# Nanobody changes against a nucleotidyltransferase family protein from Ignavibacteria bacterium

Target sequence, numbered from the first residue shown: MTEELDTLRRVVGKLEEGGFNYMLTGSMAMGFYSIPRMTRHSDIVIVLSDKDIGKFVRLFEEDFFVDEYMVRESWNSKLMFNIFDKKSLFKIDFIIMQNENYEVLKFERKRRFTFEGFEINVISIEDLIVSKLFWARNSESQSS

Starting nanobody, numbered sequentially along the chain: EVQLVESGGGLVQAGGSLRLSCVASGISIRNLALAWYRQPPGNERDWVATIYGTQTDYADSVKGRFTVSRDNAKNTLYLQMNSLEPEDTATYYCWDLNNDIWGQGTLVTVSS

Backbone model:
């Protein structure tokens, strides 16, 4: 198991232990549908309430670099936050799920994979493709 | 463009101290995970220390001797190195973990 997959396995294990609703997205998710790509990070969409931020931080703080103030700031501004595996320094980007119709539908369509002894929730291939096209268009058009 | 520039390396006798600086431009360091690595002559880069938010972590070989810190107002990462030993001789690099950007390095030579 690569360091990147081992980091992901441990993150997923903690999220499931804590009862967090999540799904893998981005380039790492593409690997579950095709030949895996090398990537420097994993992207995870998470349902995270204000009241659960403390629980999230305590779940990760032993094994990961995580900063509660940064998580709370990102939650308030509806941005993403990062954690870093202390063992591998691999980055996990958490995208806080927004309560919008399409975002909810993506979560309803997520798929469950079993891979190398662990289970993981992954964005559907359809929604992954749409998300990649939307991201590419927005990155191109937002230079002002 | 994001750049990291290390400075503060030099020749120091064993038992001495140095403080390295890594100045960032093009990005604020406030929310970054930043690390120091070192490359001894003829060897691979070895992890030294990491800082993220209020958390720090150190390689066992430098614990108690080295301290990583940051000054957000000066956009600068520091490595305070005390009780230097000849095995600390290396080129020291800072690394922006968020953007995968490295500095050019600063050479530290510790003479016996």
């Amino acid at each position: 198991m690569t360091e990147e997959l081992d980091t992901l396995r441990r993150v997923v294990g903690k999220l499931e232990e804590g009862g967090f609703n999540y799904m893998l997205t981005g380039s790492m998710a593409m690997g579950f549908y095709s030949i895996p790509r090398m990537t420097r990070h994993s992207d995870i969409v998470i349902v995270l309430s204000d009241k659960d931020i403390g629980k999230f931080v305590r779940l990760f703080e032993e094994d990961f670099f995580v900063d509660e103030y940064m998580v709370r700031e990102s939650w308030n501004s509806k941005l993403m936050f990062n954690i870093f595996d202390k063992k591998s320094l691999f980055k996990i980007d958490f995208i806080i799920m927004q309560n919008e119709n399409y975002e909810v539908l993506k979560f309803e369509r997520k798929r469950r994979f079993t891979f190398e002894g662990f289970e993981i929730n992954v964005i559907s291939i359809e929604d992954l493709i749409v998300s990649k096209l939307f991201w590419a268009r927005n990155s191109e058009s937002q230079s002002s | 463009e994001v750049q990291l520039v290390e400075s503060g390396g030099g020749l120091v006798q064993a038992g001495g101290s140095l403080r390295l600086s890594c100045v960032a431009s093009g990005i604020s360091i406030r929310n970054l995970a930043l690390a120091w690595y070192r490359q001894p002559p003829g060897n691979e880069r070895d992890w030294v220390a990491t800082i993220y938010g209020t958390q720090t972590d150190y390689a066992d070989s430098v614990k108690g001797r080295f301290t990583v810190s940051r000054d957000n107002a000066k956009n600068t990462l520091y490595l305070q190195m005390n009780s230097l030993e000849p095995e600390d001789t290396a080129t020291y690099y800072c690394w922006d973990l968020n953007n995968d950007i490295w500095g050019q390095g600063t050479l530290v030579t510790v003479s016996s």

The structures and the effects on binding described here all come from a structure prediction model's assessment of the interface; none of them is a laboratory measurement.

## 1. S28T

Q: The starting nanobody is the first template, the design against which each candidate is compared. What happens when Ser28, in CDR1, becomes threonine?

A: The change is predicted to be harmless, with affinity about the same. Ser28 has no steady contact with the target, and neither does Thr28. The swap adds one methyl group and keeps the hydroxyl, so a neutral result is unsurprising. The template stays as it is.

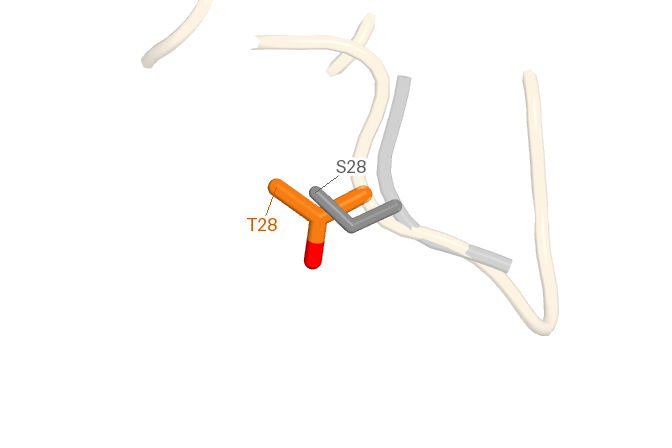
S28T in close-up, with the old side chain in gray and the new one in orange; target residues would be blue, but none is close enough to be drawn. The close-ups each come from a single predicted structure, whose polar contacts are dashed; the discussion ignores those that don't recur across predictions.

## 2. A33K/Y52S

Q: This candidate makes two changes at once: Ala33 in CDR1 becomes lysine, and Tyr52 in CDR2 becomes serine. How does the pair fare?

A: Together they are predicted to be very harmful. In the template, the binder's Ala33 sits against the target's Phe84. Tyr52 touches Phe65, Val66, Met70 and Phe84, and its side chain hydrogen-bonds to the backbone of Asn82. The variant's own placement is not modelled reliably, so its new contacts are unknown. A likely reason is that a charged lysine and a small serine suit this greasy, aromatic patch poorly, but the pair cannot be separated. The template is kept.

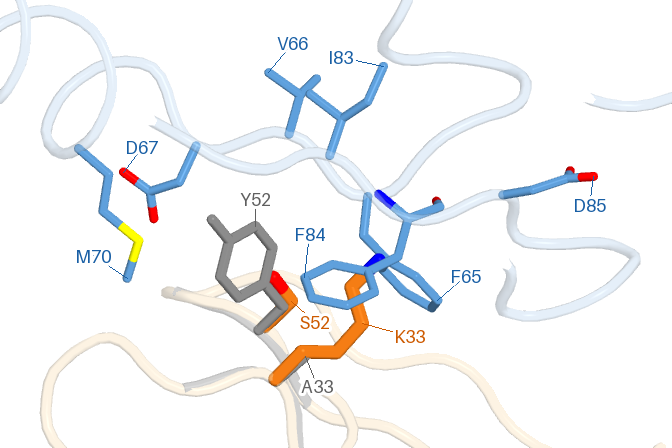
A33K/Y52S laid onto the earlier design's pose, near the target's Phe65, Val66, Met70 and Phe84.

## 3. Q55L

Q: Gln55 lies in CDR2. What if leucine, similar in size but without the polar amide, takes its place?

A: The candidate is expected to reduce affinity, by a plain margin. Gln55 rests on the target's Phe65, and its side chain hydrogen-bonds to the backbone of Val66. Leucine cannot make that hydrogen bond, which may contribute to the loss. The model gives no dependable pose for Leu55, however, so the contacts alone do not settle the cause. The template does not change.

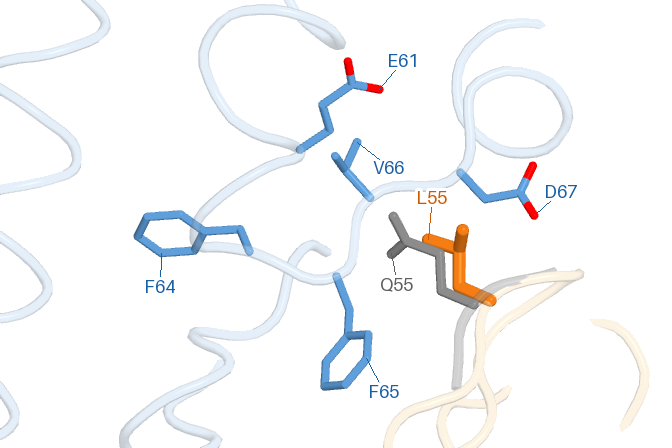
Q55L in close-up, with the target's Glu61, Phe64, Phe65, Val66 and Asp67.

## 4. N98P

Q: In CDR3, Asn98 becomes proline. Does the target accept it?

A: The change is predicted to be very harmful. Asn98 has two polar links to the target: its side chain hydrogen-bonds to Asn82, and its backbone hydrogen-bonds to Lys91. Proline's side chain cannot hydrogen-bond, and its ring restricts the backbone, so losing one or both links probably explains the drop. With no reliable pose for the variant, this remains an inference. The template carries on.

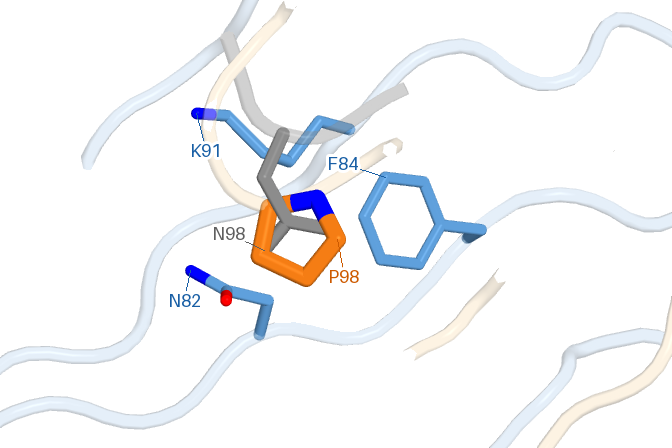
N98P in close-up, with the target's Asn82, Phe84 and Lys91.

## 5. T54H/L97F

Q: Two changes arrive together here: Thr54 in CDR2 becomes histidine, and Leu97 in CDR3 becomes phenylalanine. What is the combined effect?

A: A large loss of affinity is predicted. Thr54 has only a slight contact with the target's Asp67, whereas Leu97 lies against Phe84 and Leu89. Phenylalanine is bulkier than leucine and may not fit the space leucine fills. Neither new side chain is placed with confidence, though, and the candidate cannot show which change does the damage. The template remains in use.

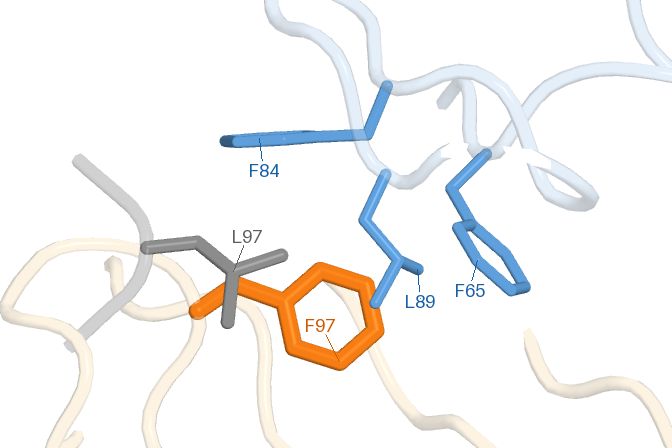
The L97F part of T54H/L97F, with the target's Phe65, Phe84 and Leu89.

## 6. N31R

Q: Asn31 sits in CDR1. What does arginine, longer and positively charged, do there?

A: It is expected to enhance affinity greatly. Asn31 touches only the target's Met70. Arg31 keeps that contact, forms a salt bridge with Glu73 and hydrogen-bonds to Ser74. The neighboring binder residue, Arg30, also gains a salt bridge with Glu73. Placing positive charge beside an acidic residue is the probable source of the gain. N31R is carried forward, and the design containing it becomes the template.

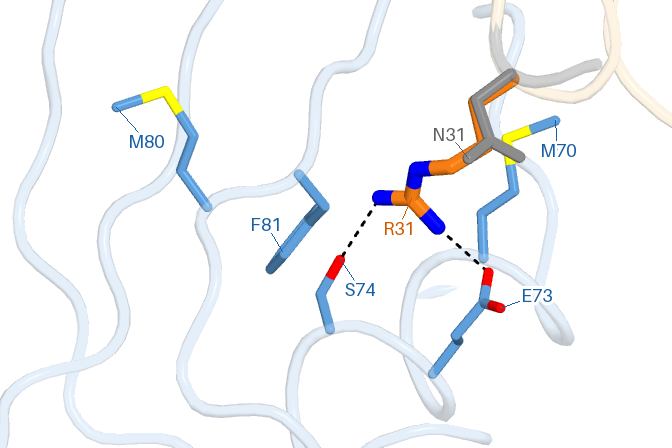
N31R in close-up, with the target's Met70, Glu73, Ser74, Met80 and Phe81.

## 7. D57E

Q: Asp57, in CDR2, becomes glutamate, which has the same charge on a slightly longer side chain. Is the extra reach useful?

A: The change is predicted to be harmless but no improvement. Asp57 rests on the target's Phe65. Glu57 does the same, and also touches Lys86 and forms a salt bridge with it. That new link looks favorable on paper, yet predicted affinity hardly moves, and the contacts do not explain why. The template keeps Asp57.

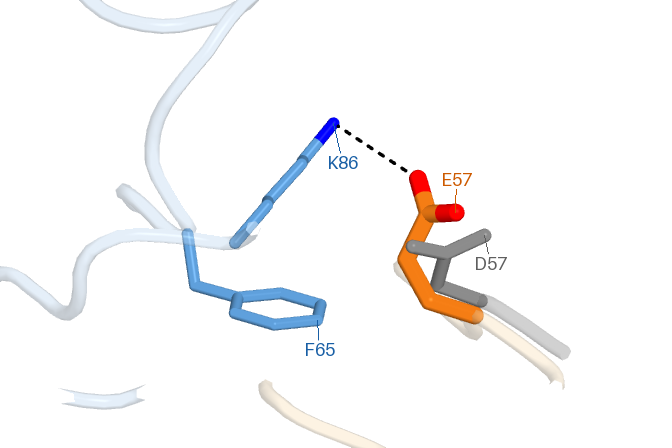
D57E in close-up, with the target's Phe65 and Lys86.

## 8. T50R

Q: Thr50 is a small CDR2 residue. Can arginine stand in for it?

A: No: the candidate is predicted to be very harmful. Both Thr50 and Arg50 touch the target's Phe65, but contacts elsewhere are disturbed. Arg31 no longer rests on Met70, Tyr52 loses Val66, and Gln55 loses Phe65. A new hydrogen bond between the binder's Thr54 and the target's Asp67 does not make up for this. Arginine's bulk is a plausible cause of the disruption. The template is unchanged.

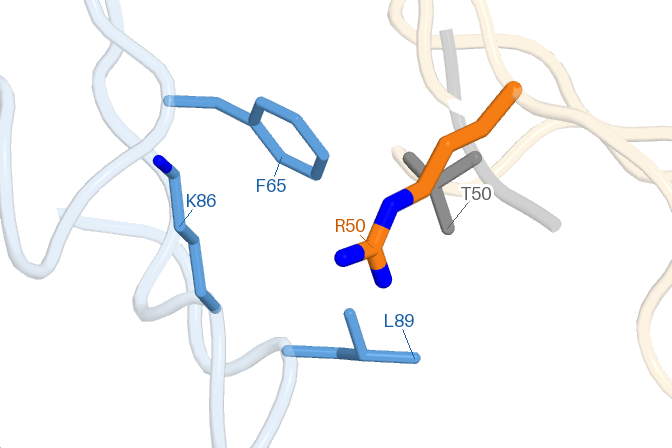
T50R in close-up, with the target's Phe65, Lys86 and Leu89.

## 9. Y52F

Q: Tyr52, in CDR2, becomes phenylalanine, which keeps the aromatic ring and drops the hydroxyl. Does the hydroxyl matter?

A: The change is predicted to be helpful, by a plain margin. Tyr52 touches Phe65, Val66, Met70 and Phe84, and hydrogen-bonds to the backbone of the target's Asn82. Phe52 gives up that bond, keeps all four of those contacts and adds one with Asp67. The likely reading is that a purely nonpolar ring suits these mostly greasy neighbors better. Y52F joins N31R in the new template.

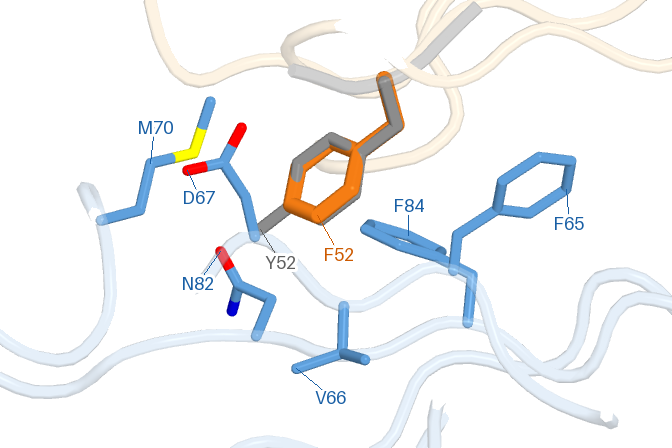
Y52F in close-up, with the target's Phe65, Val66, Asp67, Met70, Asn82 and Phe84.

## 10. R31N

Q: With Phe52 in place, Arg31 in CDR1 is returned to asparagine. Does the position still matter?

A: It does, as the candidate is expected to reduce affinity plainly. Asn31 still touches the target's Met70, but the salt bridge with Glu73 and the hydrogen bond to Ser74 disappear. The binder's Arg30 loses its own salt bridge with Glu73 too. Losing a positive charge near Glu73 is the simplest explanation. The template retains Arg31.

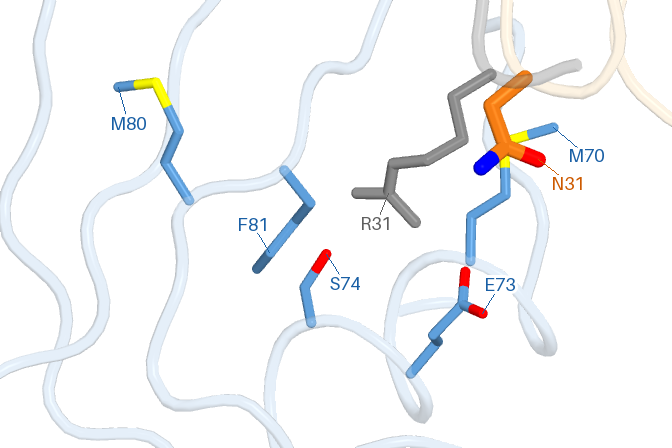
R31N in close-up, with the target's Met70, Glu73, Ser74, Met80 and Phe81.

## 11. R31W

Q: What if position 31 in CDR1 carries tryptophan, large and aromatic, instead of arginine?

A: The result is predicted to be very harmful. Trp31 rests on the target's Met70, as Arg31 does, and adds Tyr69. In exchange, the salt bridges from both Arg31 and Arg30 to Glu73 vanish, along with the hydrogen bond to Ser74. Extra aromatic surface apparently does not replace the lost charge. The template stands.

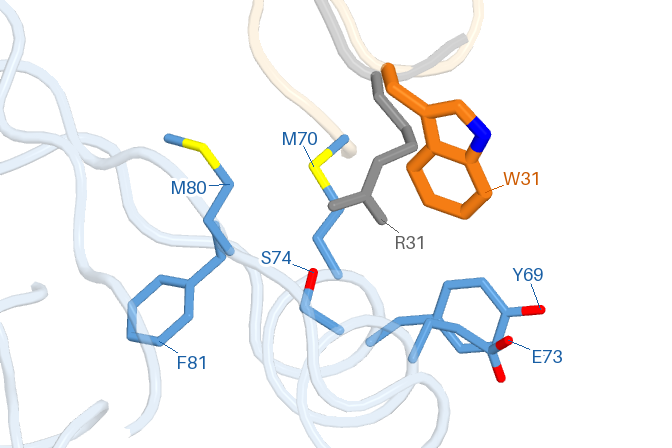
R31W in close-up, with the target's Tyr69, Met70, Glu73, Ser74, Met80 and Phe81.

## 12. G53K

Q: Gly53, in CDR2, has only slight contact with the target's Asp67 and Met70. Could lysine there use the nearby negative charge?

A: It does find the charge, but the candidate is predicted to be very harmful. Lys53 contacts Asp67 and forms a salt bridge with it, while the whole binding pose shifts. Arg31 moves to Asp67 and Tyr69, abandoning Glu73 and Ser74, and Arg30 also loses Glu73. The new attraction is probably outweighed by the arrangement it disturbs. Gly53 stays in the template.

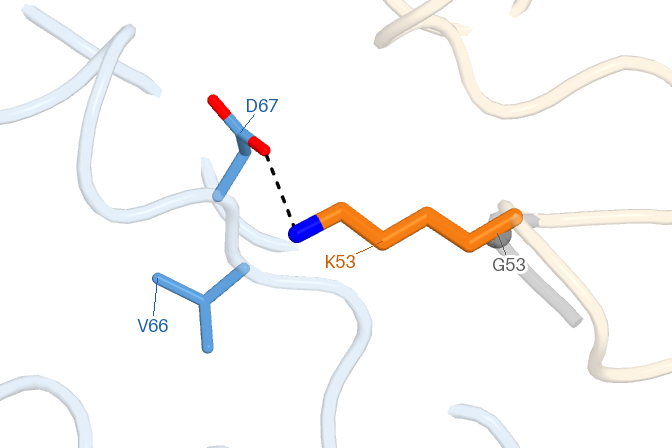
G53K with the old binder laid onto the new pose, near the target's Val66 and Asp67.

## 13. R31L/G53Q

Q: Now Arg31 in CDR1 becomes leucine while Gly53 in CDR2 becomes glutamine. How do they perform together?

A: Jointly they are predicted to be very harmful. Leu31 keeps contact with the target's Met70 but loses the links to Glu73 and Ser74, and Arg30's salt bridge with Glu73 goes as well. Gln53 now rests on Asp67. Elsewhere, Phe52 loses Phe84 and Asp57 loses Phe65. Uncharged leucine cannot form a salt bridge, which probably contributes, but the share owed to G53Q is unknown. The template is retained.

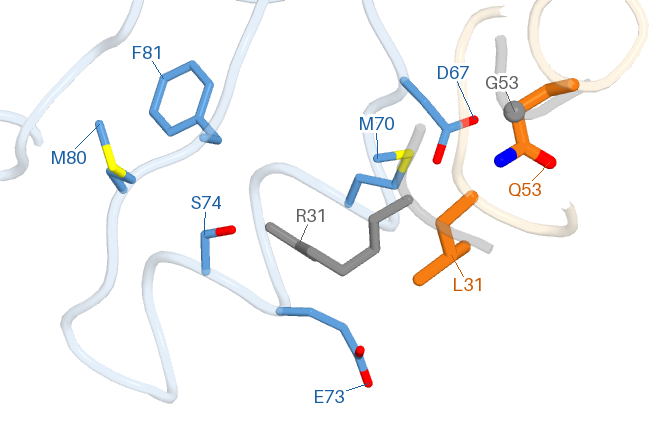
R31L/G53Q in close-up, with the target's Asp67, Met70, Glu73, Ser74, Met80 and Phe81.

## 14. Q55M/W95M

Q: Methionine enters at two places: Gln55 in CDR2 and Trp95 in CDR3. What does the pair do?

A: The candidate is expected to enhance affinity, by a plain margin. Gln55 touches Phe65 and hydrogen-bonds to the backbone of Val66; Met55 loses that bond but rests on Glu61, Phe65 and Val66. Trp95 has only a slight contact with Leu89, and Met95 has no steady one. A salt bridge between the binder's Asp100 and the target's Arg40 is also lost. Met55's wider nonpolar contact is a reasonable explanation, though the two changes are not tested apart. Both enter the new template.

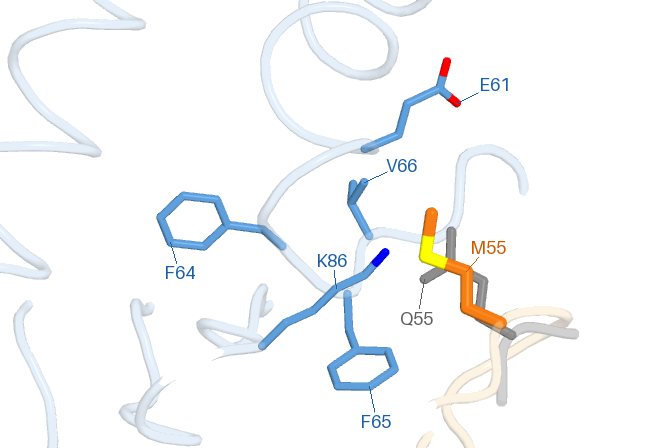
The Q55M part of Q55M/W95M, with the target's Glu61, Phe64, Phe65, Val66 and Lys86.

## 15. R31Y

Q: In this newer template, Arg31 of CDR1 becomes tyrosine, which is aromatic yet able to hydrogen-bond. Is that enough?

A: Apparently not, since the change is predicted to be very harmful. Tyr31 touches the target's Met70 and Glu73 and hydrogen-bonds to Glu73. Both arginine salt bridges with Glu73 are gone, however, as is the hydrogen bond to Ser74. The salt bridge between Asp100 and the target's Arg40 returns without rescuing the candidate. A neutral hydrogen bond seems a poor substitute for opposite charges. Arg31 remains in the template.

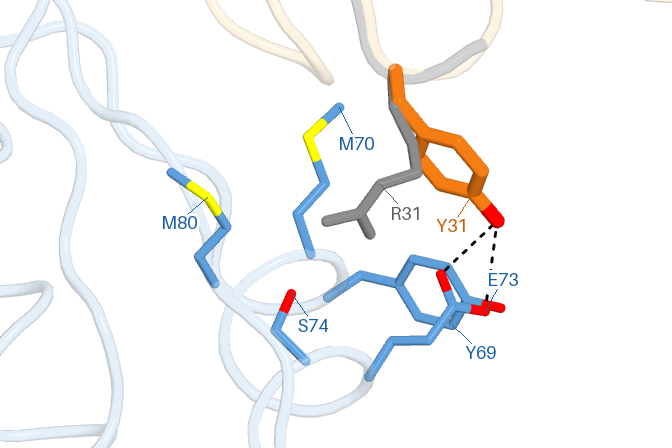
R31Y in close-up, with the target's Tyr69, Met70, Glu73, Ser74 and Met80.

## 16. R31G

Q: What remains if Arg31 in CDR1 is cut back to glycine, which has no side chain beyond a hydrogen?

A: Very little, and the change is predicted to be very harmful. Gly31 only grazes the target's Met70. The salt bridge with Glu73 and the hydrogen bond to Ser74 are lost, and so is Arg30's salt bridge. Asp100 again pairs with the target's Arg40, to no evident benefit. The loss of both charge and side-chain contact probably accounts for the drop. The template is not replaced.

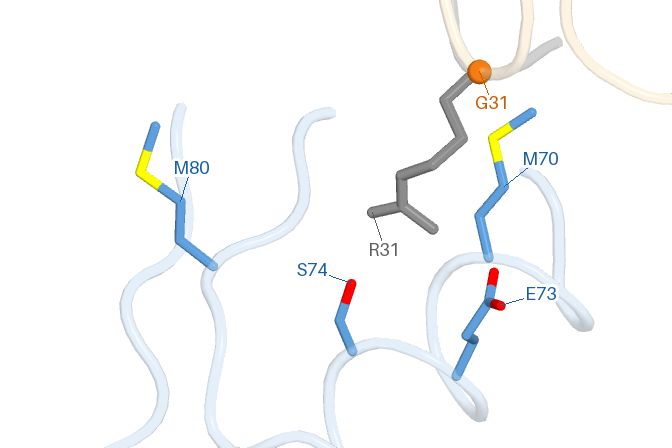
R31G in close-up, with the target's Met70, Glu73, Ser74 and Met80.

## The overall best design

Q: Which design finishes ahead?

A: The template carrying N31R/Y52F/Q55M/W95M does. Its affinity is predicted to be far better than that of the starting nanobody, and its interface is modelled with confidence.

Final nanobody: EVQLVESGGGLVQAGGSLRLSCVASGISIRRLALAWYRQPPGNERDWVATIFGTMTDYADSVKGRFTVSRDNAKNTLYLQMNSLEPEDTATYYCMDLNNDIWGQGTLVTVSS

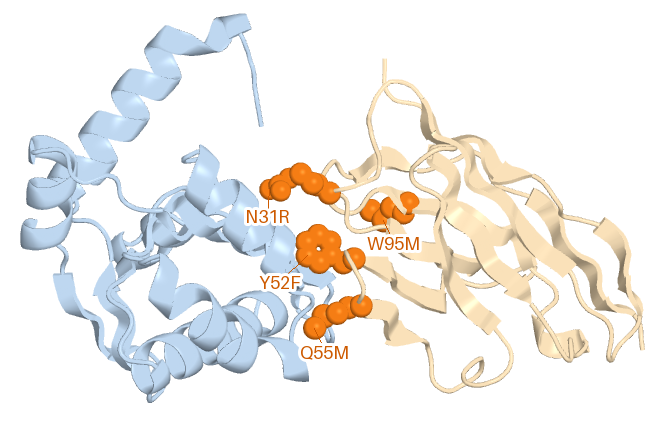
The whole final complex, with the target in pale blue, the binder in pale orange and the side chains that differ from the start as orange spheres.

## What this target wants from a binder

Q: Which lessons do the predictions favor?

A: The clearest is arginine at binder position 31. It reaches the target's Met70, Glu73 and Ser74, and Arg30 joins it at Glu73. Asparagine, tryptophan, tyrosine and glycine are each predicted to be worse there, as is leucine when paired with G53Q. Contact with Met70 alone is not enough.

Position 52 favors a nonpolar aromatic ring, with phenylalanine ahead of tyrosine, against Phe65, Val66, Met70 and Phe84. Serine fares badly, though only in combination with A33K. At position 55, methionine looks promising beside Glu61, Phe65 and Val66, but it was tested only together with W95M. Leucine is disfavored there, so being nonpolar does not suffice.

The small residues deserve caution. Thr50 should not become arginine, and Gly53 is best left alone: lysine there shifts the pose, and glutamine fails alongside R31L. Ala33 and Leu97 fit their greasy surroundings around Phe84, and the bulkier replacements tried there fail, though only in pairs. Asn98 should stay for its links to Asn82 and Lys91; proline is a poor choice. Position 57 tolerates aspartate or glutamate.

Finally, a new salt bridge is not automatically a gain. Those made by Glu57 and Lys53 bring no predicted benefit, so an added contact is best judged by what happens to the rest of the interface.